# Minibinder substitutions against antibiotic biosynthesis monooxygenase

Target, a bacterial antibiotic biosynthesis monooxygenase: MTGAAPARFYLSGRLLCASSDEAEIVARHLTEHICLSRAESGCLSFEVTQEGDPLVWRVEECFTDRAAFELHQTRARASDWGRATSAIARVYESWEAQAEDPGAEISG

Starting minibinder: RPPEIRVSQIDFGGRSRILRVFVDGRLVFEEELPASADSPDVFYFEYDPDTGRLQPEAVRVRQ

Modelled complex:
Amino acid sequence: MTGAAPARFYLSGRLLCASSDEAEIVARHLTEHICLSRAESGCLSFEVTQEGDPLVWRVEECFTDRAAFELHQTRARASDWGRATSAIARVYESWEAQAEDPGAEISG
Amino acid sequence: RPPEIRVSQIDFGGRSRILRVFVDGRLVFEEELPASADSPDVFYFEYDPDTGRLQPEAVRVRQ
């Protein structure tokens, strides 16, 4: 590479369901949400996994740049996922970092 | 080298949210914001390295 790479956009966080009804909503829509997210050209990785507490899902995302993340958020908010899960609490952290290691600890 | 900036958001299911910005691990901005349905999820701000503070202004996501 030429030595100057665009910063990648990372997001890590959790969906915090208040009830089993909310957890069922997440489970029902999750596969399509992951599939559509990973199909976005700017999405480098996208993982959502249920934690030991069945009401909590861990979210790990990486995008080529901030603009790619903004496109993702716009689409996700307008999707069936966004409408169905809009009431579910979320705690997110995001940051930008140089693309020397594009989320290399990806495990299936 | 440039400062490490992290943005934390707690979204209370479409009622309100808390936005926090950290620079090199230090909290430099915290506000409770209205629900995001009609407001952008991306904020623009200016960081002043001489003072170590930022002056965030709510800016529309698009544009």

All structures and outcomes described here are computational predictions, not laboratory measurements.

## Loops and strands of the binder

Trial 1 combines the binder loop substitutions Gly13Tyr and Ser39Asp, and the predicted verdict is impaired binding. Neither the starting design nor the variant has a reliable placement on the target, so no contact explains the difference. The starting design remains the parent sequence.

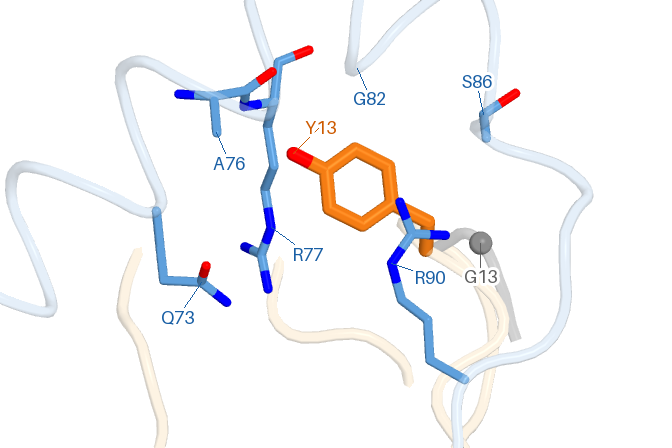
Gly13Tyr near target Arg77, Ser86 and Arg90, with the old binder laid onto the new pose (old side chain gray, new orange, target residues blue). Throughout, dashed lines are the polar contacts of just the one model drawn; a bond that most other predictions lack is treated as absent in the text.

Introduced in trial 2, Arg6Gln and Val7Ile in the binder's first strand and Asp41Glu in its fourth are a predicted setback. One removes a charge and the others lengthen side chains, but the binding mode remains uncertain and no cause can be assigned. The set is discarded.

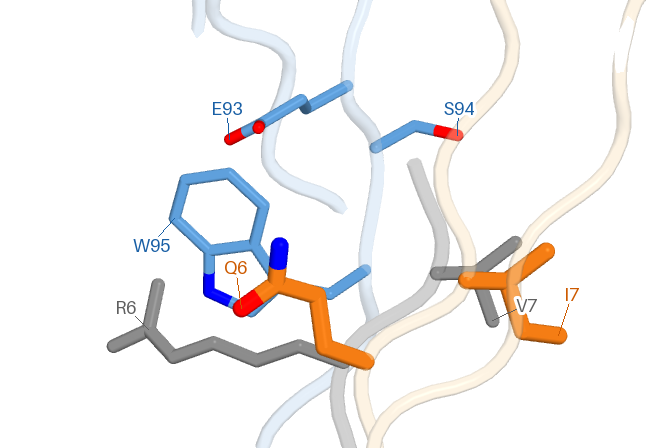
Arg6Gln and Val7Ile near target Glu93, Ser94 and Trp95, with the old binder laid onto the new pose.

Trial 3 examines Ser16Gly with Val42Met, which are predicted to enhance binding. A well-defined complex emerges, in which binder Met42, on the fourth strand, rests against Glu70 and Gln73 of a target helix. Gly16, in a binder loop, makes no persistent contact. Methionine's longer, flexible side chain may reach a surface that valine cannot, although the two effects are not separated. Both substitutions enter the parent sequence.

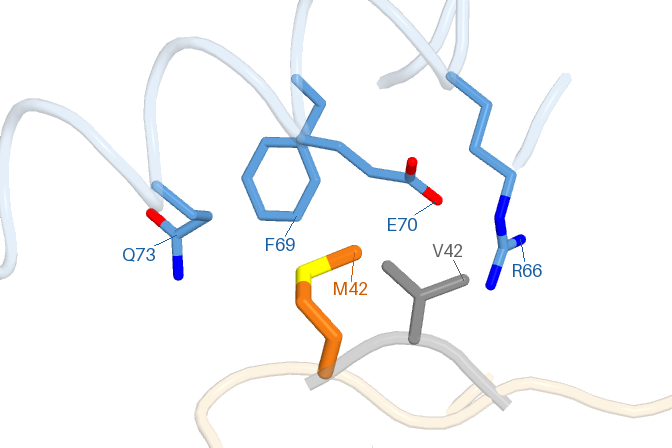
Val42Met beside target Arg66, Phe69, Glu70 and Gln73.

With Gly14Asn and Arg62Pro, in trial 4, the binder is expected to bind less tightly. Neither loop position has a lasting target contact in the parent sequence, yet the variant's placement becomes uncertain. The contacts offer no explanation, and the pair is dropped.

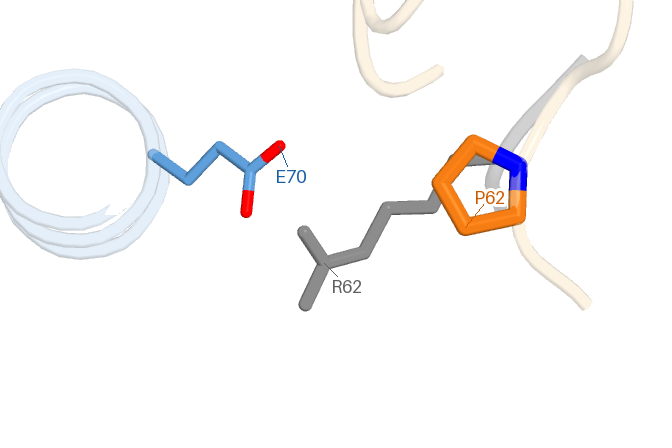
Arg62Pro near target Glu70.

## The strand edge and nearby loops

For Arg1Lys with Arg6Asn, trial 5 returns a prediction of impaired binding. In the parent sequence, binder Arg1 makes no stable contact, whereas Arg6 forms a salt bridge with target Glu93 and lies against Trp95. Asparagine has neither the charge nor the reach of arginine, which may explain why the variant lacks a dependable pose. Neither substitution is kept.

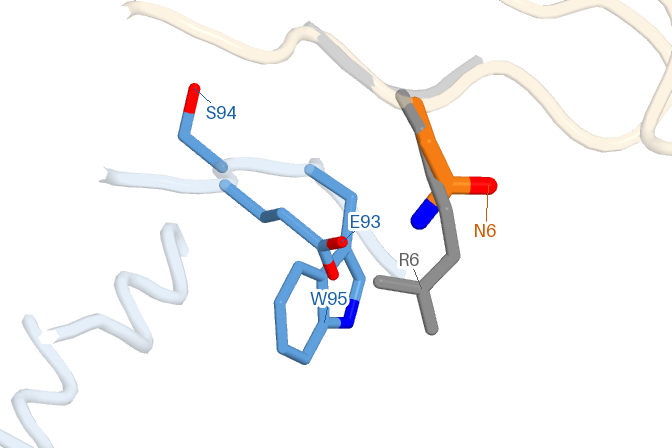
Arg6Asn beside target Glu93, Ser94 and Trp95.

Asp11Glu and Pro40Ile, introduced in trial 6, are a setback for predicted binding. Binder Asp11 ordinarily shares a backbone hydrogen bond with target Arg90, and Pro40 grazes target Arg77. The variant has no settled placement. Glutamate could in principle make the same backbone bond, so the loss of proline's loop rigidity is a possible but untested cause. The parent sequence stands.

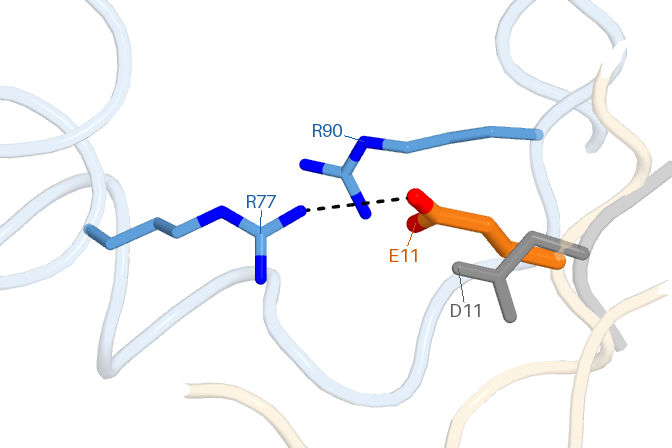
Asp11Glu near target Arg77 and Arg90.

Trial 7 tests Gly13Phe with Pro40Gln, and the prediction is greatly reduced binding. Binder Gly13 skims the target loop from Ser86 to Ala89, while Pro40 lightly meets target Arg77. A bulky ring might crowd the first site, and glutamine might loosen the binder loop at the second, but the variant cannot be placed reliably enough to tell. Both are rejected.

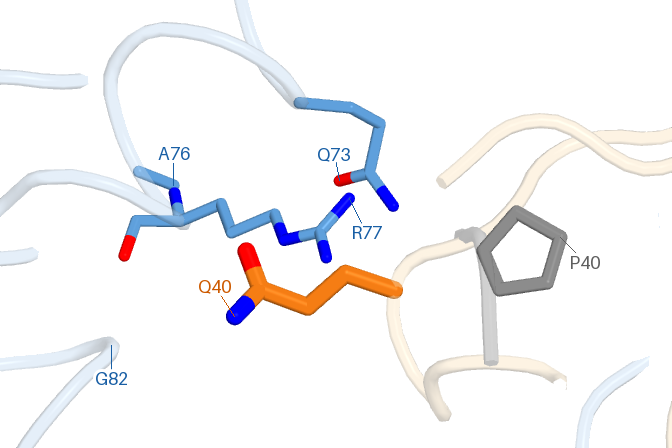
Pro40Gln near target Gln73, Ala76 and Arg77, with the variant laid onto the earlier design's pose.

## The helical face and the strand edge

With Met42Val and Tyr44Arg, the binder of trial 8 is expected to bind less tightly. These fourth-strand positions both face the target helix: Met42 lies against target Glu70 and Gln73, and Tyr44 leans on Glu70 and hydrogen bonds to it. Shortening one side chain while charging the other leaves the pose unresolved. Either could be responsible, and the pair is not retained.

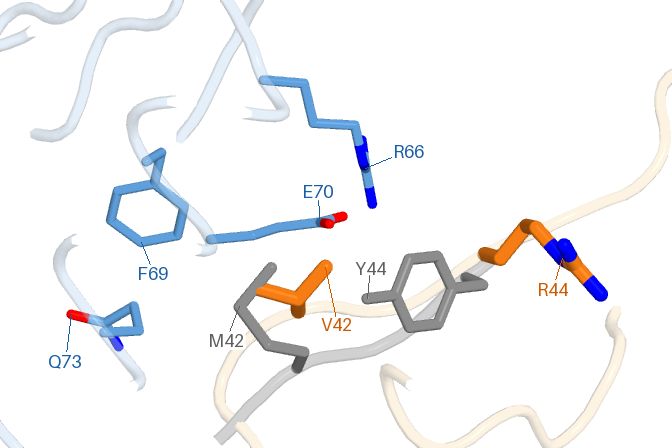
Met42Val and Tyr44Arg near target Arg66, Phe69, Glu70 and Gln73, with the variant laid onto the earlier design's pose.

Trial 9 combines Gln9Glu, Val21Ala and Val61Leu, and the verdict is a large predicted improvement. Binder Leu61, in the C-terminal loop, reaches target Glu70 and Gln73, where valine made no lasting contact. Binder Glu9 keeps the first strand's backbone bond to target Tyr92 but loses glutamine's other hydrogen bond and packing there. Ala21, in the binder's second strand, stays clear of the target.

Elsewhere, binder Asp41 gains packing and a salt bridge with target Arg77, and binder Tyr44 meets target Phe9. Leucine's extra reach plausibly helps seat the binder on the helix, though no substitution is isolated. All three join the parent sequence.

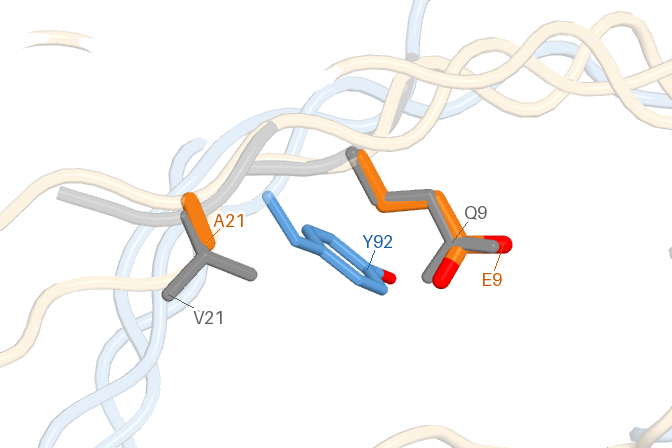
Gln9Glu and Val21Ala, with target Tyr92 drawn.

Introduced in trial 10, Arg6Tyr and Met42Val are a major predicted setback. Tyrosine cannot reproduce the salt bridge from binder Arg6 to target Glu93, and valine is probably too short to replace Met42, which now rests on target Phe69 and Glu70. With both regions altered, no trustworthy pose remains, and the variant is discarded.

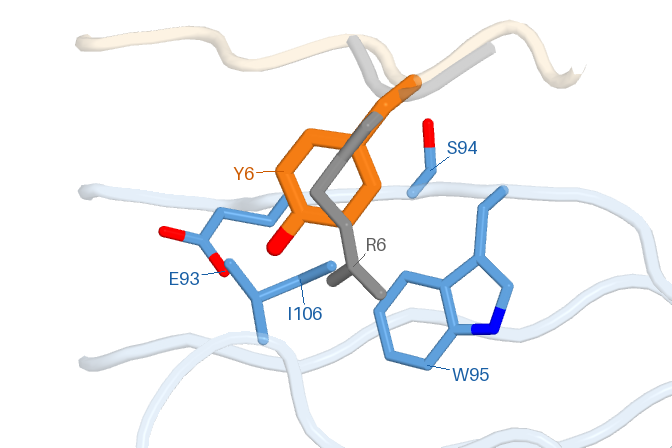
Arg6Tyr near target Glu93, Ser94, Trp95 and Ile106.

Trial 11 examines Asp41Phe, Tyr44Met and Leu61Val, which are predicted to reduce binding sharply. Binder Phe41 lies against target Ala76 and Arg77 but cannot form aspartate's salt bridge. Binder Met44 still contacts target Phe9 and Arg66 and adds Phe69, but gives up Glu70 and the hydrogen bond to it. Binder Val61 meets target Thr74 instead of Glu70 and Gln73, and Met42 also loses Glu70. Added nonpolar contact apparently cannot offset these losses, and none of the three is kept.

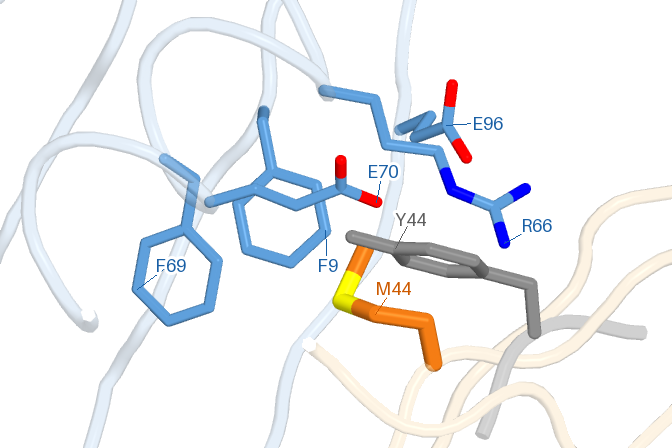
Tyr44Met among target Phe9, Arg66, Phe69 and Glu70.

With Tyr44Arg alone, in trial 12, the binder is expected to bind more tightly. Tyrosine's hydrogen bond to target Glu70 gives way to a salt bridge, and binder Asp41 gains a hydrogen bond to target Arg77 that involves the backbone. These gains appear to outweigh the lost contact with target Phe9 and the like charge of target Arg66, against which the new arginine lies. The result points to Met42Val as the liability in trial 8, although the background differs. Arg44 enters the parent sequence.

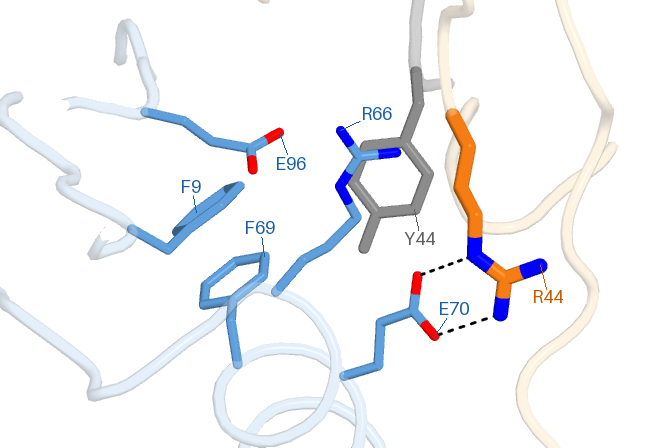
Tyr44Arg among target Phe9, Arg66, Phe69 and Glu70.

## The C-terminal loop and the first strand

For Val7Gln with Leu61Gln, trial 13 gives a prediction of severely impaired binding. Binder position 7 keeps its backbone bond to target Ser94. Binder Gln61, however, trades leucine's packing against target Glu70, Gln73 and Arg77 for a hydrogen bond to Thr74. Binder Asp41 also loses its backbone bond with Arg77, and Met42 leaves target Phe69. The helix, though polar, seems to prefer a nonpolar partner against the carbon portions of its side chains. The pair is rejected.

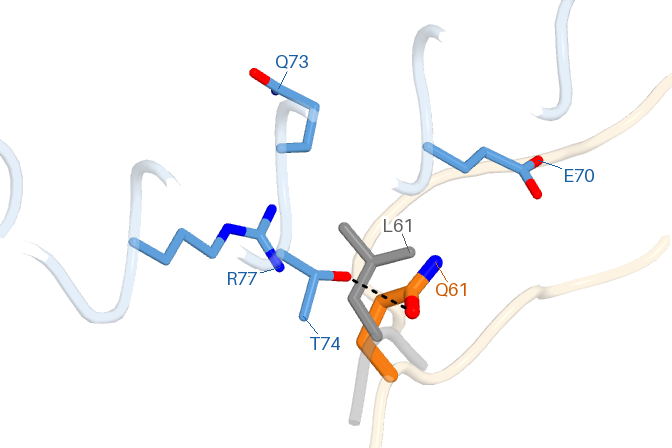
Leu61Gln beside target Glu70, Gln73, Thr74 and Arg77.

The loop substitutions Ala37Pro and Arg62Pro, introduced in trial 14, improve predicted binding. Binder Pro62 settles against target Thr74, which arginine only brushed, while position 37 remains out of contact. Prolines may help by stiffening these loops. However, Arg62Pro was also part of the unfavorable pair in trial 4, so any benefit may depend on its partner or the background. Both are carried forward.

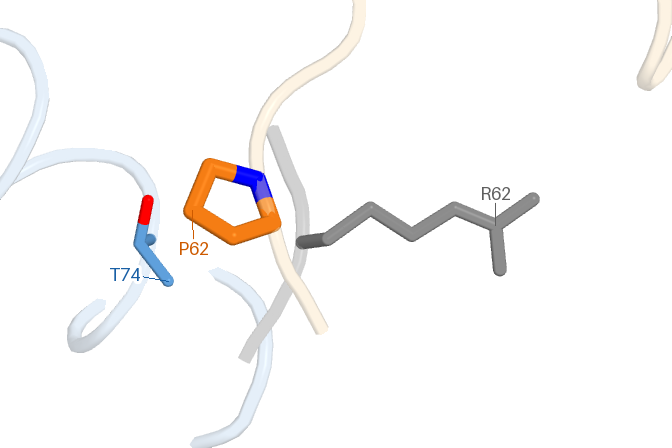
Arg62Pro beside target Thr74.

Trial 15 tests Leu61Ala alone, and the prediction is much weaker binding. Where binder Leu61 spans target Glu70, Gln73 and Arg77, alanine retains only a marginal contact with Arg77, and binder Met42 again loses target Phe69. This single substitution shows that leucine matters in the model, probably because its bulk both covers the helix and steadies neighboring contacts. Leu61 stays.

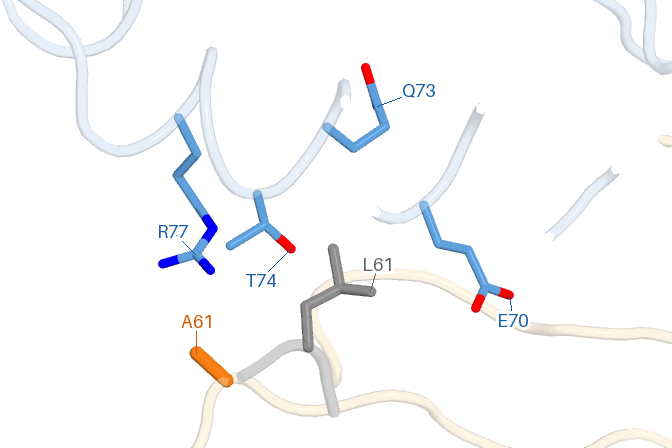
Leu61Ala beside target Glu70, Gln73, Thr74 and Arg77.

With Asp11Thr, Asp41Asn and Leu61Glu, the binder of trial 16 is expected to bind far less tightly. Binder Asn41 lacks the charge for the salt bridge with target Arg77, and Glu61 replaces a nonpolar side chain with an acid near target Glu70. Thr11 alters the binder residue whose backbone pairs with target Arg90. No dependable pose remains to distinguish these effects, and the set is dropped.

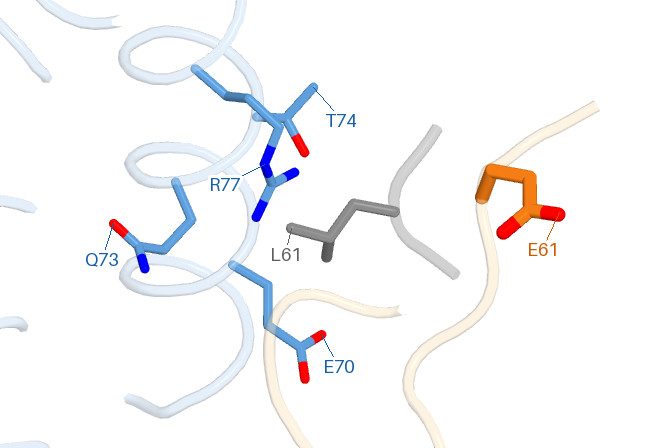
Leu61Glu near target Glu70, Gln73, Thr74 and Arg77.

For Arg6Ser with Ile10Ala, the predicted verdict in trial 17 is greatly impaired binding. Both shorten first-strand side chains: binder Arg6 engages target Glu93 and Trp95, and Ile10 lies against target Val91. The variant's placement is uncertain, suggesting that backbone pairing needs side-chain support along this edge. The parent sequence is unchanged.

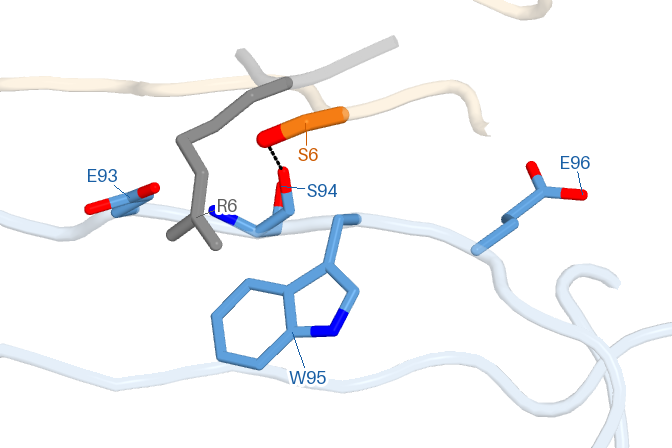
Arg6Ser near target Glu93, Ser94, Trp95 and Glu96.

Introduced in trial 18, Glu9Gln and Gly13Pro are a predicted setback. Binder Gln9 restores the extra hydrogen bond and packing with target Tyr92, and Pro13 presses against the target loop from Ser86 to Ala89, which glycine only skims. These added contacts do not explain the decline, though proline may strain the binder loop. Neither is adopted.

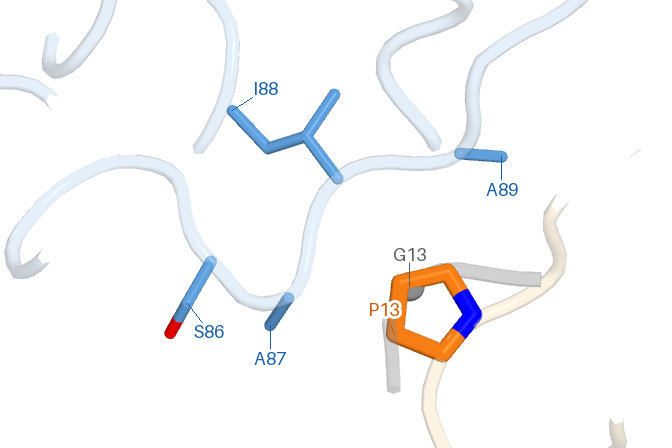
Gly13Pro beside target Ser86, Ala87, Ile88 and Ala89.

Trial 19 examines Asp11Glu with Met42Ser, which are predicted to reduce binding. Binder Glu11 preserves the backbone bond to target Arg90 and adds packing there, whereas Ser42 loses methionine's contacts with target Phe69 and Glu70. The small, polar serine is the likelier cause, although Asp11Glu also appeared in an unfavorable pair in trial 6. Both are discarded.

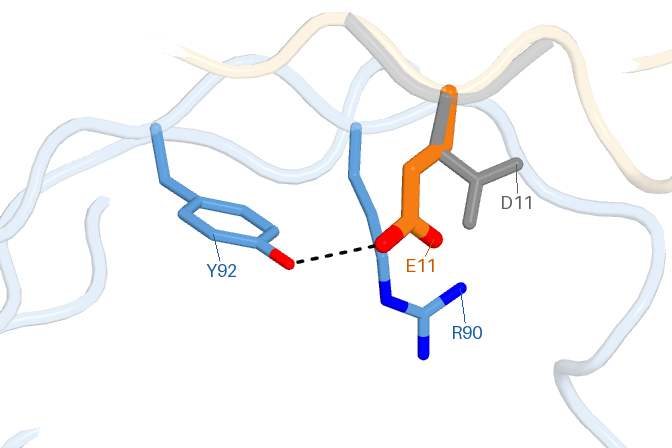
Asp11Glu beside target Arg90 and Tyr92.

## What the target asks of a binder

The best design comes from trial 14 and carries Gln9Glu, Ser16Gly, Val21Ala, Ala37Pro, Val42Met, Tyr44Arg, Val61Leu and Arg62Pro. Its interface is modelled with confidence, and its predicted binding is far better than that of the starting design.

Final sequence: RPPEIRVSEIDFGGRGRILRAFVDGRLVFEEELPASPDSPDMFRFEYDPDTGRLQPEAVRLPQ

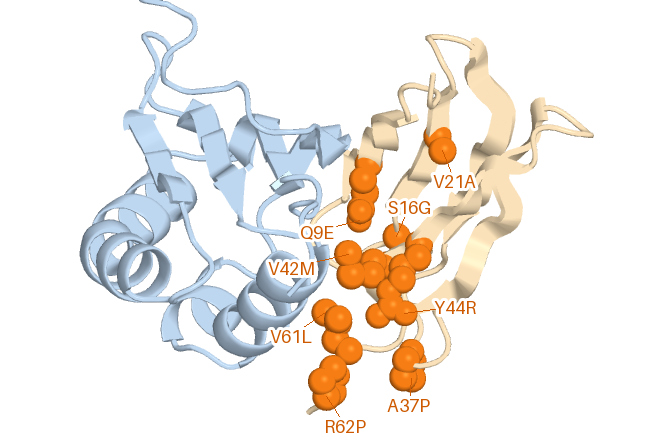
The final complex, with the target pale blue, the binder pale orange and side chains that differ from the start as orange spheres.

The predictions favor a binder that engages both a strand edge and a helix of the target. Along the edge, binder Val7, Glu9 and Asp11 pair through their backbones with target Ser94, Tyr92 and Arg90. Side-chain support comes from a long, positive residue at binder position 6, against target Glu93 and Trp95, and a nonpolar one at position 10, against target Val91.

On the helix, the predictions favor sizable nonpolar side chains and complementary charges. Binder Leu61 covers target Glu70, Gln73 and Arg77, Met42 reaches target Phe69 and Glu70, and Pro62 meets target Thr74. Binder Asp41 pairs with target Arg77 and binder Arg44 with target Glu70. Like charges appear tolerated between binder Arg44 and target Arg66, and between binder Arg17 and target Arg77.

The evidence is most direct for Leu61 and Arg44, the only residues tested by single substitutions. The combined trials also argue against small or polar residues at binder positions 42 and 61, loss of charge at 6 or 41, and replacement of Gly13 or Pro40. Extra contacts alone do not ensure better predicted binding, particularly when they come at the cost of a salt bridge or of packing against the helix.